The binder covers a largely helical surface of a SKP1-like protein from the IRL clade. Hydrophobic side chains make up much of this surface, alongside charged residues and loops that carry aromatic rings. All structures and binding effects described here are computed, with none measured in the laboratory.

Target sequence: MSISLRTADGVVFEATPSLTKNMKTVRTIIEDSDANVSVIPLLNVSSSHINKIVEYQTLSDDDKVKEFSVEDLNNDELKEFLLAVHYLNMESLFEVLTQAVADRIKNKNVVYVRNYFGIENDLTAEEEAAIRFKNSWTFDGAEVEPEEE

Starting minibinder, 94 residues: SVPSQEDIKQFEELKAFALGVLLGLKKEFLEAEDSDKSAIIILAFLKIMKEVAKEKGLEKQFKKFAKDFVNDIFGKKGLKDSSLYKKIMKELSQ

A model of the two together, with the target as the first chain:
Amino acid sequence: MSISLRTADGVVFEATPSLTKNMKTVRTIIEDSDANVSVIPLLNVSSSHINKIVEYQTLSDDDKVKEFSVEDLNNDELKEFLLAVHYLNMESLFEVLTQAVADRIKNKNVVYVRNYFGIENDLTAEEEAAIRFKNSWTFDGAEVEPEEE
Amino acid sequence: SVPSQEDIKQFEELKAFALGVLLGLKKEFLEAEDSDKSAIIILAFLKIMKEVAKEKGLEKQFKKFAKDFVNDIFGKKGLKDSSLYKKIMKELSQ
Repeated sequence: MSISLRTADGVVFEATPSLTKNMKTVRTIIEDSDANVSVIPLLNVSSSHINKIVEYQTLSDDDKVKEFSVEDLNNDELKEFLLAVHYLNMESLFEVLTQAVADRIKNKNVVYVRNYFGIENDLTAEEEAAIRFKNSWTFDGAEVEPEEE
Repeated sequence: SVPSQEDIKQFEELKAFALGVLLGLKKEFLEAEDSDKSAIIILAFLKIMKEVAKEKGLEKQFKKFAKDFVNDIFGKKGLKDSSLYKKIMKELSQ
């Protein structure tokens, strides 16, 4: 009896041990099943996410994880991939992706970072003034005015 | 011994930056019916900021600030037994 993963965009992948070995969420479902599970729906994971995971796992298996790149993902795609990897509970890949997000928000001001994460502008005038007045710091530790590019 | 004025200034600047992002995430977390998305983003952001704090020699102060922030907002929603709370607190503890 084989088990399959069905992605949010409807693509079906065989849940092989090699595919699922680092997907703790999937492993828990497989291990807890009474052999009544044939399809595991992944409501927050797309087929493009699975393809990127396979790329990562192939490089990691070959001791080439440094070659893994998400430069082909725009900011929204990287954010969605981070959320998908979290839902699958893939600890090592999650670490890699948080570093990639850190690299992208490096040297950006608070407004940019809020926009990156999709945070609505709902600060009070007092809160915004306090942040703008005191916040000259960036990730690099240089004292720089937070301005647009 | 007494913290230097530079140490105090450096941490206050780090905290101000973190609060600039975290106050928006707090509002989304507290207002959402399903807070999982905002909680995941909080986890990712705190993880990034912890590494920044470590590079500046402020990791201990940042972890205390971050734990207090997380305990406040998860306490307000009654979610201190959730898996995302546990993930965040594990991250902030090492």

The binder's first helix lies against target residues including Val110, Val113, Ile119 and Trp137. Its second helix reaches the target's Leu83, Phe94, Ile105 and Phe117, and its fourth meets target His86. Each mutant is made from the best design so far, called the template, and compared with it. Mutations always refer to the binder.

## Mutant 1: p.Phe17Tyr

Q: Assuming the p.Phe17Tyr mutant were built, would it beat the starting design at binding the target?

A: Most likely, yes, according to the prediction. In the first helix, binder Phe17 rests against target Asn109, Val110, Asn135 and Phe139. Tyrosine keeps the first two, exchanges the others for Trp137 and Thr138, and hydrogen-bonds to the backbone of target Lys108. Its hydroxyl plausibly anchors the ring to this loop. This mutant becomes the template.

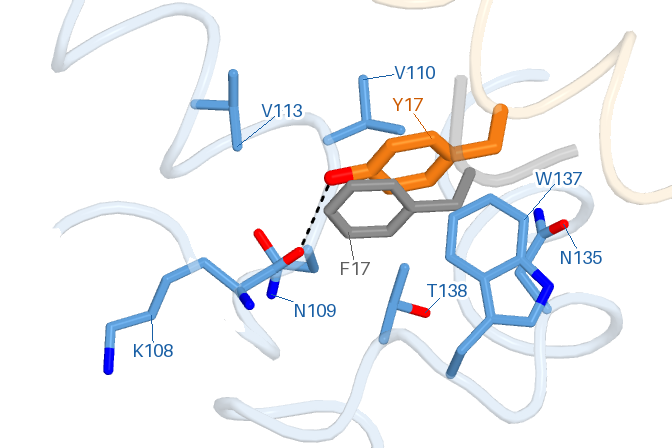
Close-up of p.Phe17Tyr, with the old side chain gray, the new one orange and target residues, including Lys108, Asn109 and Val110, blue. Only one of the repeated predictions is pictured each time, with dashes for its possible hydrogen bonds; only those that persist from model to model count as bonds in the text.

## Mutant 2: p.Gly20Ser

Q: Suppose someone swaps in p.Gly20Ser. Is that an upgrade for binding?

A: No, a predicted downgrade. Binder Gly20, in the first helix, only grazes target Val110, Arg114, Leu123 and Ile131. Serine presses against Val110 and Ile131, with a backbone hydrogen bond to Arg114, while binder Glu28 loses its packing against target Ile119. Even a small side chain may crowd this close approach, and glycine stays.

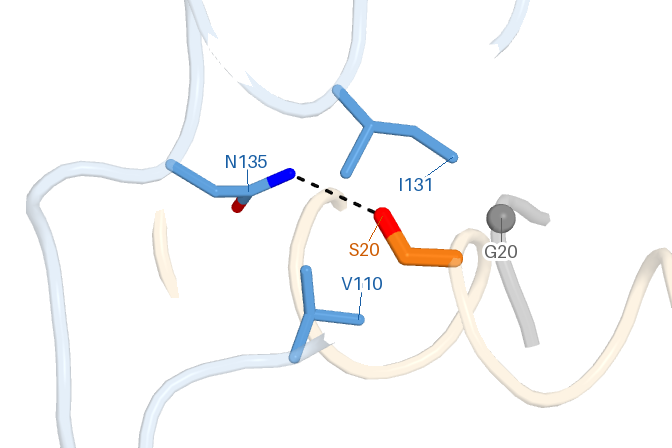
The p.Gly20Ser site beside target Val110, Ile131 and Asn135.

## Mutant 3: p.Ala16Leu and p.Lys56Val

Q: Would p.Ala16Leu with p.Lys56Val disrupt binding?

A: Yes, predicted binding is severely disrupted. In the template, first-helix Ala16 just brushes target Ile131, and second-helix Lys56 has no consistent partner. The mutant cannot be placed reliably on the target, so contacts do not explain the loss or show which mutation causes it. Neither is kept.

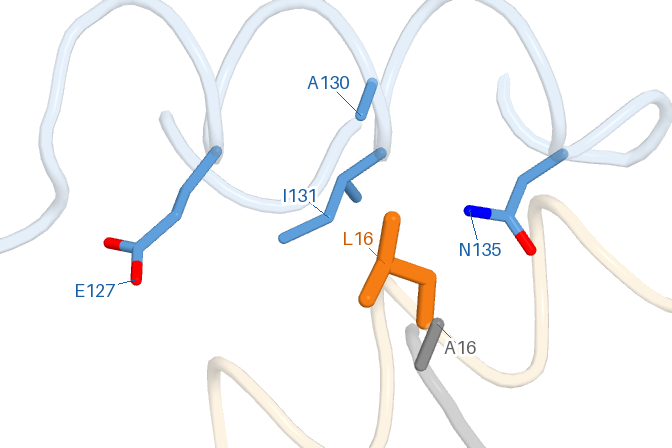
The p.Ala16Leu site, laid onto the template's pose, near target Glu127, Ala130 and Ile131.

## Mutant 4: p.Tyr17Leu and p.Ile48Trp

Q: After p.Tyr17Leu and p.Ile48Trp, does binding go down?

A: Yes, it is predicted to fall steeply, and no dependable bound structure emerges. Leucine lacks the hydroxyl that binder Tyr17 offers the backbone of target Lys108. Tryptophan adds bulk where second-helix Ile48 fits against target Val101, Ala102 and Ile105. Either change could be responsible, and both are dropped.

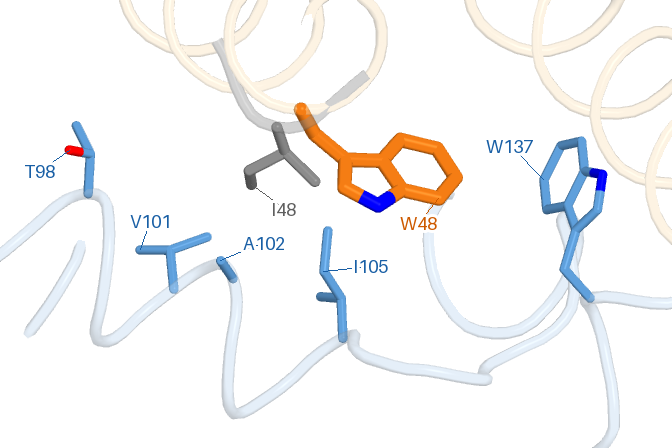
The p.Ile48Trp site, overlaid on the template's pose, with target Val101, Ala102 and Ile105.

## Mutant 5: p.Lys47Arg

Q: Any binding penalty from p.Lys47Arg?

A: None is predicted, and no bonus either. Binder Lys47, in the second helix, forms a salt bridge with target Glu95 and leans on Thr98. Arginine preserves both, reaches target Ala102 and hydrogen-bonds to Gln99, while binder Glu55 pairs with target Lys106. Either positive side chain seems adequate, and the added contacts bring no evident benefit. Lysine stays.

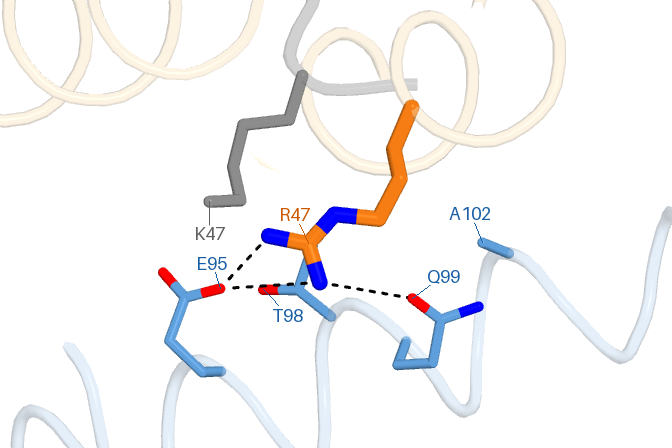
The p.Lys47Arg site with target Glu95, Thr98, Gln99 and Ala102.

## Mutant 6: p.Ile48Leu

Q: Would p.Ile48Leu hurt how this binder sticks to the target?

A: No, little effect is expected. Like isoleucine, leucine touches target Ala102 and Ile105, though it trades Val101 for Lys106. The two isomers are similarly hydrophobic, and the site appears indifferent to their branching. The template is unchanged.

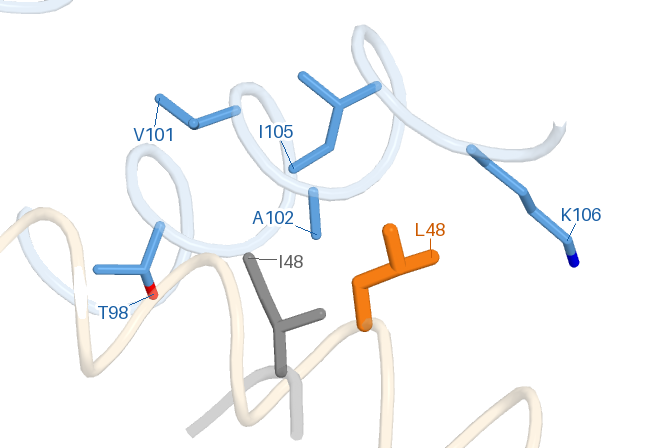
The p.Ile48Leu site facing target Val101, Ala102, Ile105 and Lys106.

## Mutant 7: p.Val21Tyr

Q: If the p.Val21Tyr mutant were made, would it outdo the template?

A: Probably not; it is predicted to fall far short. Binder Val21 nestles against target Val110 and Val113 from the first helix. The mutant has no trustworthy placement to inspect, but a large ring may simply not fit between these helices. Valine is retained.

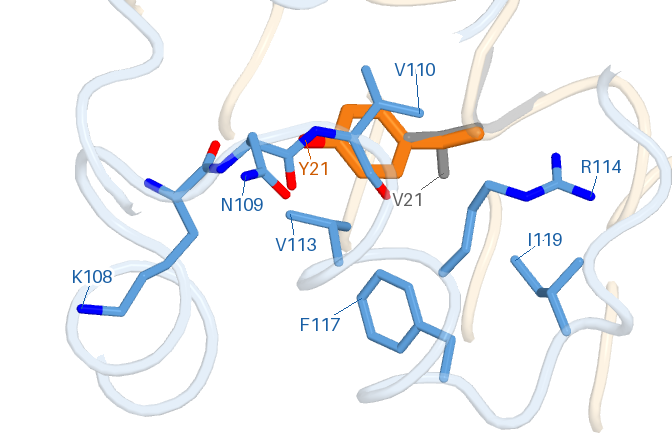
The p.Val21Tyr site, laid onto the template's pose, among target Val110, Val113 and Arg114.

## Mutant 8: p.Leu14Trp

Q: Suppose p.Leu14Trp goes in. Would that be an upgrade?

A: No, a large downgrade in computed binding. First-helix Leu14 touches target Trp137 in the starting design but has no stable contact in the template. The mutant's position on the target is uncertain, leaving the loss unexplained, although the bulky indole might interfere with the nearby target loop. Leucine stays.

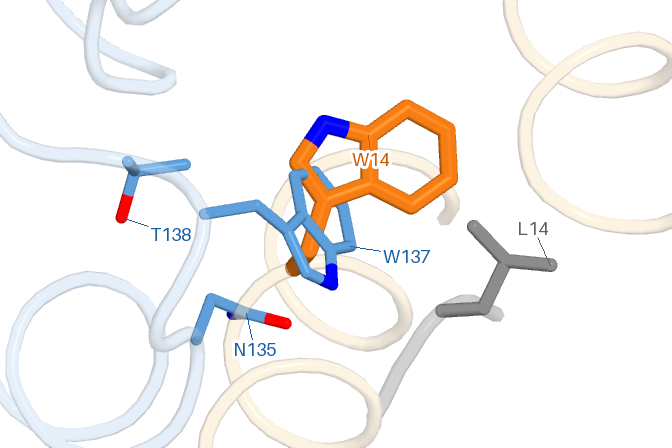
The p.Leu14Trp site, superimposed on the template's pose, near target Asn135, Trp137 and Thr138.

## Mutant 9: p.Lys56Ala

Q: Would p.Lys56Ala disrupt binding to the target?

A: Yes, modelled binding is badly disrupted. Binder Lys56 lies against target Trp137 at the start, yet holds no persistent contact in the template, and the alanine mutant gives no reliable complex. The contacts offer no explanation, but the result suggests that losing this lysine could also matter in mutant 3. Lysine is kept.

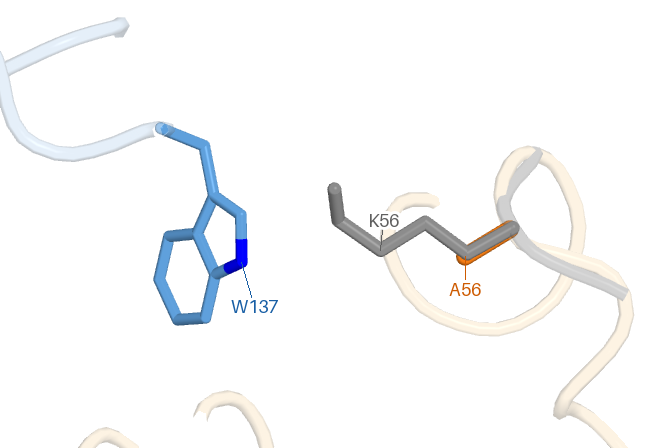
The p.Lys56Ala site, laid onto the template's pose, beside target Trp137.

## Mutant 10: p.Glu13Asp and p.Lys47Arg

Q: May I ask whether binding drops after p.Glu13Asp and p.Lys47Arg?

A: It stays level in the prediction. First-helix Glu13 skims target Trp137, and the shorter aspartate sits more firmly against that ring. At binder position 47, arginine repeats lysine's contacts with target Glu95 and Thr98, while binder Tyr17 picks up target Phe139. Both mutations conserve charge, which may explain the tie. Neither is carried forward.

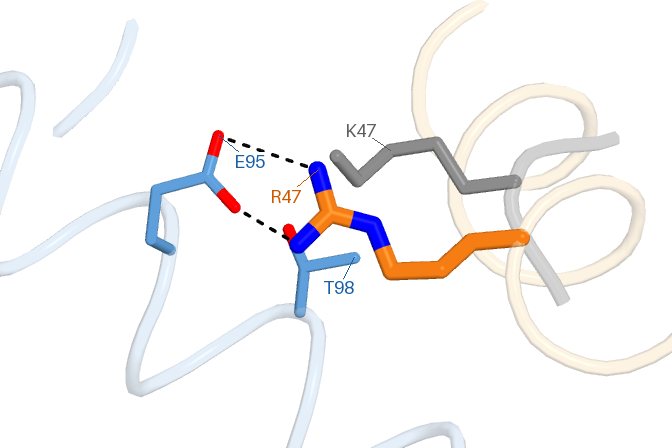
The p.Lys47Arg site with target Glu95 and Thr98.

## Mutant 11: p.Ile41Tyr

Q: Any binding penalty from p.Ile41Tyr?

A: None; it is a large predicted bonus. Binder Ile41, in the second helix, contacts target Phe117, whereas tyrosine spans both Phe117 and Lys79. The longer aromatic side chain probably fills space between these target helices, lying along the hydrocarbon part of the lysine.

Elsewhere, binder Leu25 gains target Phe117, and binder Asp36 hydrogen-bonds to target His86. Some contacts disappear, including binder Lys87's hydrogen bond to that histidine and binder Lys37's salt bridge with target Glu80. This mutant becomes the template.

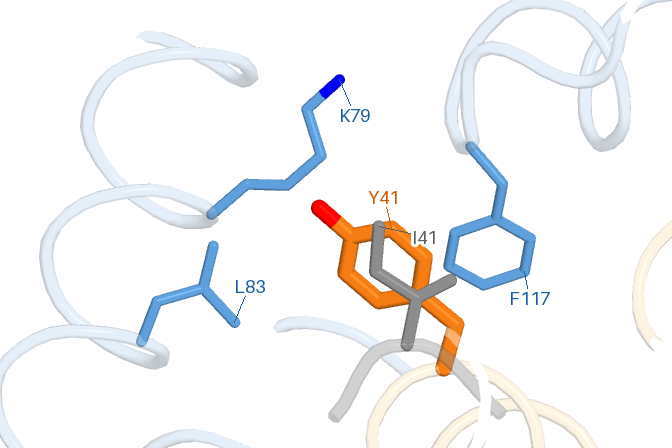
The p.Ile41Tyr site among target Lys79, Leu83 and Phe117.

## Mutant 12: p.Ile48Asp

Q: Would p.Ile48Asp hurt the binder's hold on the target?

A: No, it is predicted to make no real difference. Aspartate keeps isoleucine's contacts with target Ala102, Ile105 and Lys106, and new contacts elsewhere include a salt bridge from binder Lys27 to target Asp122. Burying a charge is usually costly, so this position may be partly exposed, with the target's lysine easing the change. Isoleucine stays.

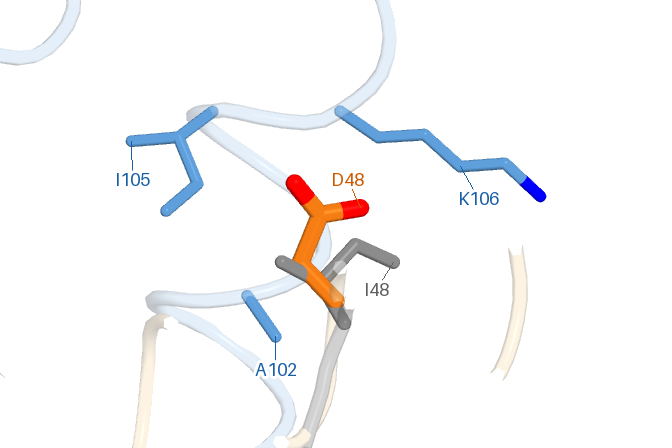
The p.Ile48Asp site against target Ala102, Ile105 and Lys106.

## Mutant 13: p.Ala44Phe and p.Leu84Asp

Q: Assuming a mutant with p.Ala44Phe and p.Leu84Asp were built, would it beat the template?

A: Probably not; its computed binding falls far short, with no credible placement on the target. Second-helix Ala44 sits against target Val101, where phenylalanine may be too large. Fourth-helix Leu84 rests on target His86, and aspartate would offer that ring less nonpolar surface. The effects cannot be separated, and neither mutation is kept.

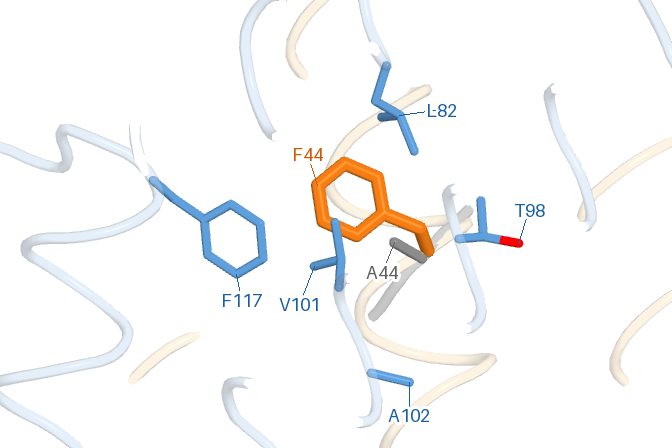
The p.Ala44Phe site, overlaid on the template's pose, near target Leu82, Val101 and Phe117.

## Mutant 14: p.Tyr41Trp and p.Ile48Met

Q: Suppose someone swaps in p.Tyr41Trp and p.Ile48Met. Is that an upgrade?

A: Yes, a predicted upgrade. Tryptophan keeps tyrosine's contacts with target Lys79 and Phe117 and adds Leu83. Methionine meets target Ala102, Ile105 and Lys106, just as isoleucine does. Binder Phe45 and Val52 gain target Ile105 and Lys106 respectively, while binder Val21 loses target Phe117. The broader ring is a plausible contributor, but neither mutation is tested alone. Both enter the template.

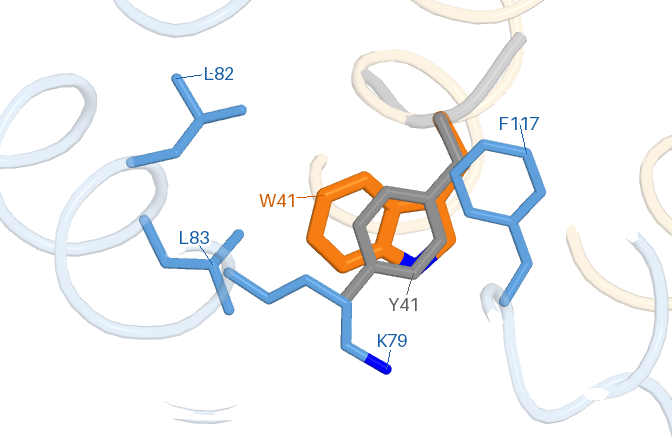
The p.Tyr41Trp site with target Lys79, Leu82, Leu83 and Phe117.

## Mutant 15: p.Met48Gln

Q: Would p.Met48Gln disrupt binding?

A: No, modelled binding looks undisturbed. Glutamine is polar but close to methionine in length, and it likewise touches target Ala102, Ile105 and Lys106. Binder Lys47 slips away from target Gln99. The position again seems not to require a hydrophobic side chain. The template keeps methionine.

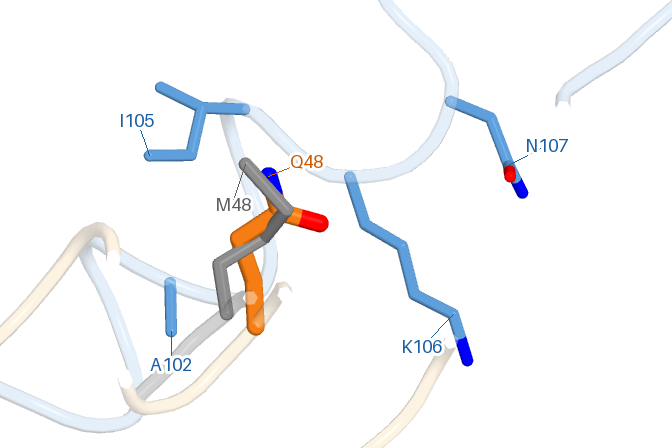
The p.Met48Gln site beside target Ala102, Ile105 and Lys106.

## Mutant 16: p.Trp41Val

Q: After p.Trp41Val, does binding to the target go down?

A: Yes, it is predicted to drop sharply. Valine still touches target Phe117 but loses tryptophan's reach to Lys79 and Leu83. Binder Asp36 also lets go of target His86, and binder Phe45 of target Ile105, and gains elsewhere apparently do not compensate. Like isoleucine, valine seems too short to bridge this site, so tryptophan stays.

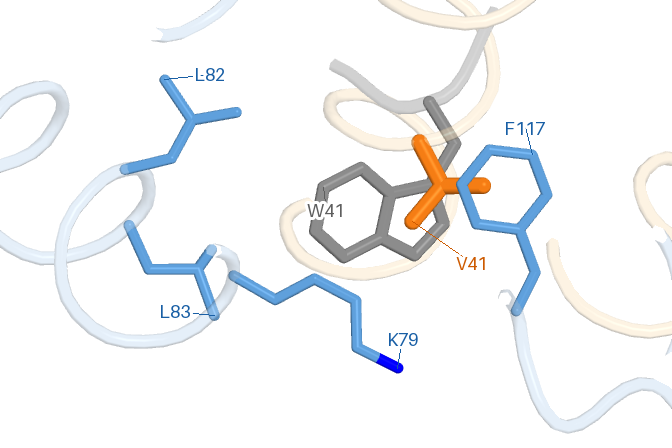
The p.Trp41Val site among target Lys79, Leu83 and Phe117.

## Mutant 17: p.Glu13Tyr

Q: Is there a binding penalty from p.Glu13Tyr?

A: None is computed, nor any bonus. In this template, binder Glu13 lies against target Trp137 and hydrogen-bonds to it, whereas tyrosine makes only glancing contact. That bond apparently contributes little, perhaps because water can replace it. Glutamate is retained.

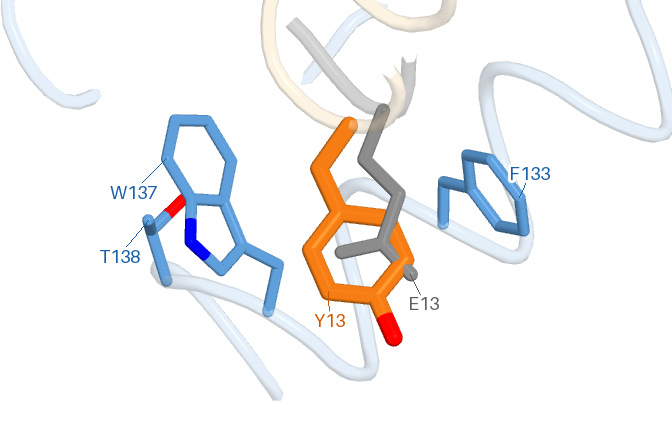
The p.Glu13Tyr site near target Phe133, Trp137 and Thr138.

## Mutant 18: p.Glu51Ile

Q: Would p.Glu51Ile hurt how this binder sticks?

A: No, the prediction shows no real effect. Second-helix Glu51 hydrogen-bonds to target Gln99 and forms a salt bridge with Lys106, but also sits near the target's negative Asp103. Isoleucine simply rests against Lys106. Losing attraction and repulsion together may roughly cancel out. The template is unchanged.

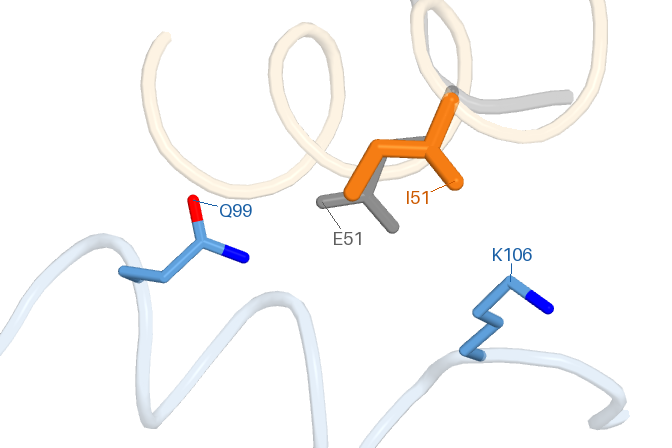
The p.Glu51Ile site with target Gln99 and Lys106.

## What this target wants from a binder

The best design is mutant 14, which carries p.Phe17Tyr, p.Ile41Trp and p.Ile48Met relative to the start. It is predicted to bind far better than the starting design, and its interface is modelled with confidence.

Best design: SVPSQEDIKQFEELKAYALGVLLGLKKEFLEAEDSDKSAIWILAFLKMMKEVAKEKGLEKQFKKFAKDFVNDIFGKKGLKDSSLYKKIMKELSQ

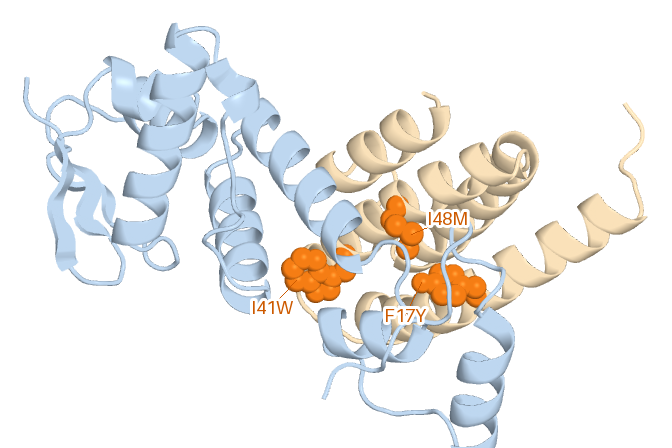
The whole final complex, with the target pale blue, the binder pale orange and side chains that differ from the start as orange spheres.

The predictions favor a large aromatic residue at binder position 41, spanning target Lys79 and Phe117, and tyrosine at position 17, bonding to the backbone of target Lys108. They also favor keeping the first helix compact where it meets the target, with Gly20 and Val21. Binder Leu25, Ile40, Leu43 and Phe45 supply further hydrophobic contact, though none is varied here.

Other binder positions look more forgiving. Position 48 accepts isoleucine, leucine, methionine, glutamine or aspartate, position 47 takes lysine or arginine, and positions 13 and 51 tolerate the substitutions tried.

The predictions argue against short branched side chains at binder position 41, serine at 20, large rings at 14 or 21, and removing Lys56, however modest its contacts look. The paired changes at 16 and 56, at 17 and 48, and at 44 and 84 are also strongly disfavored, although each mutation's share of the loss is unknown.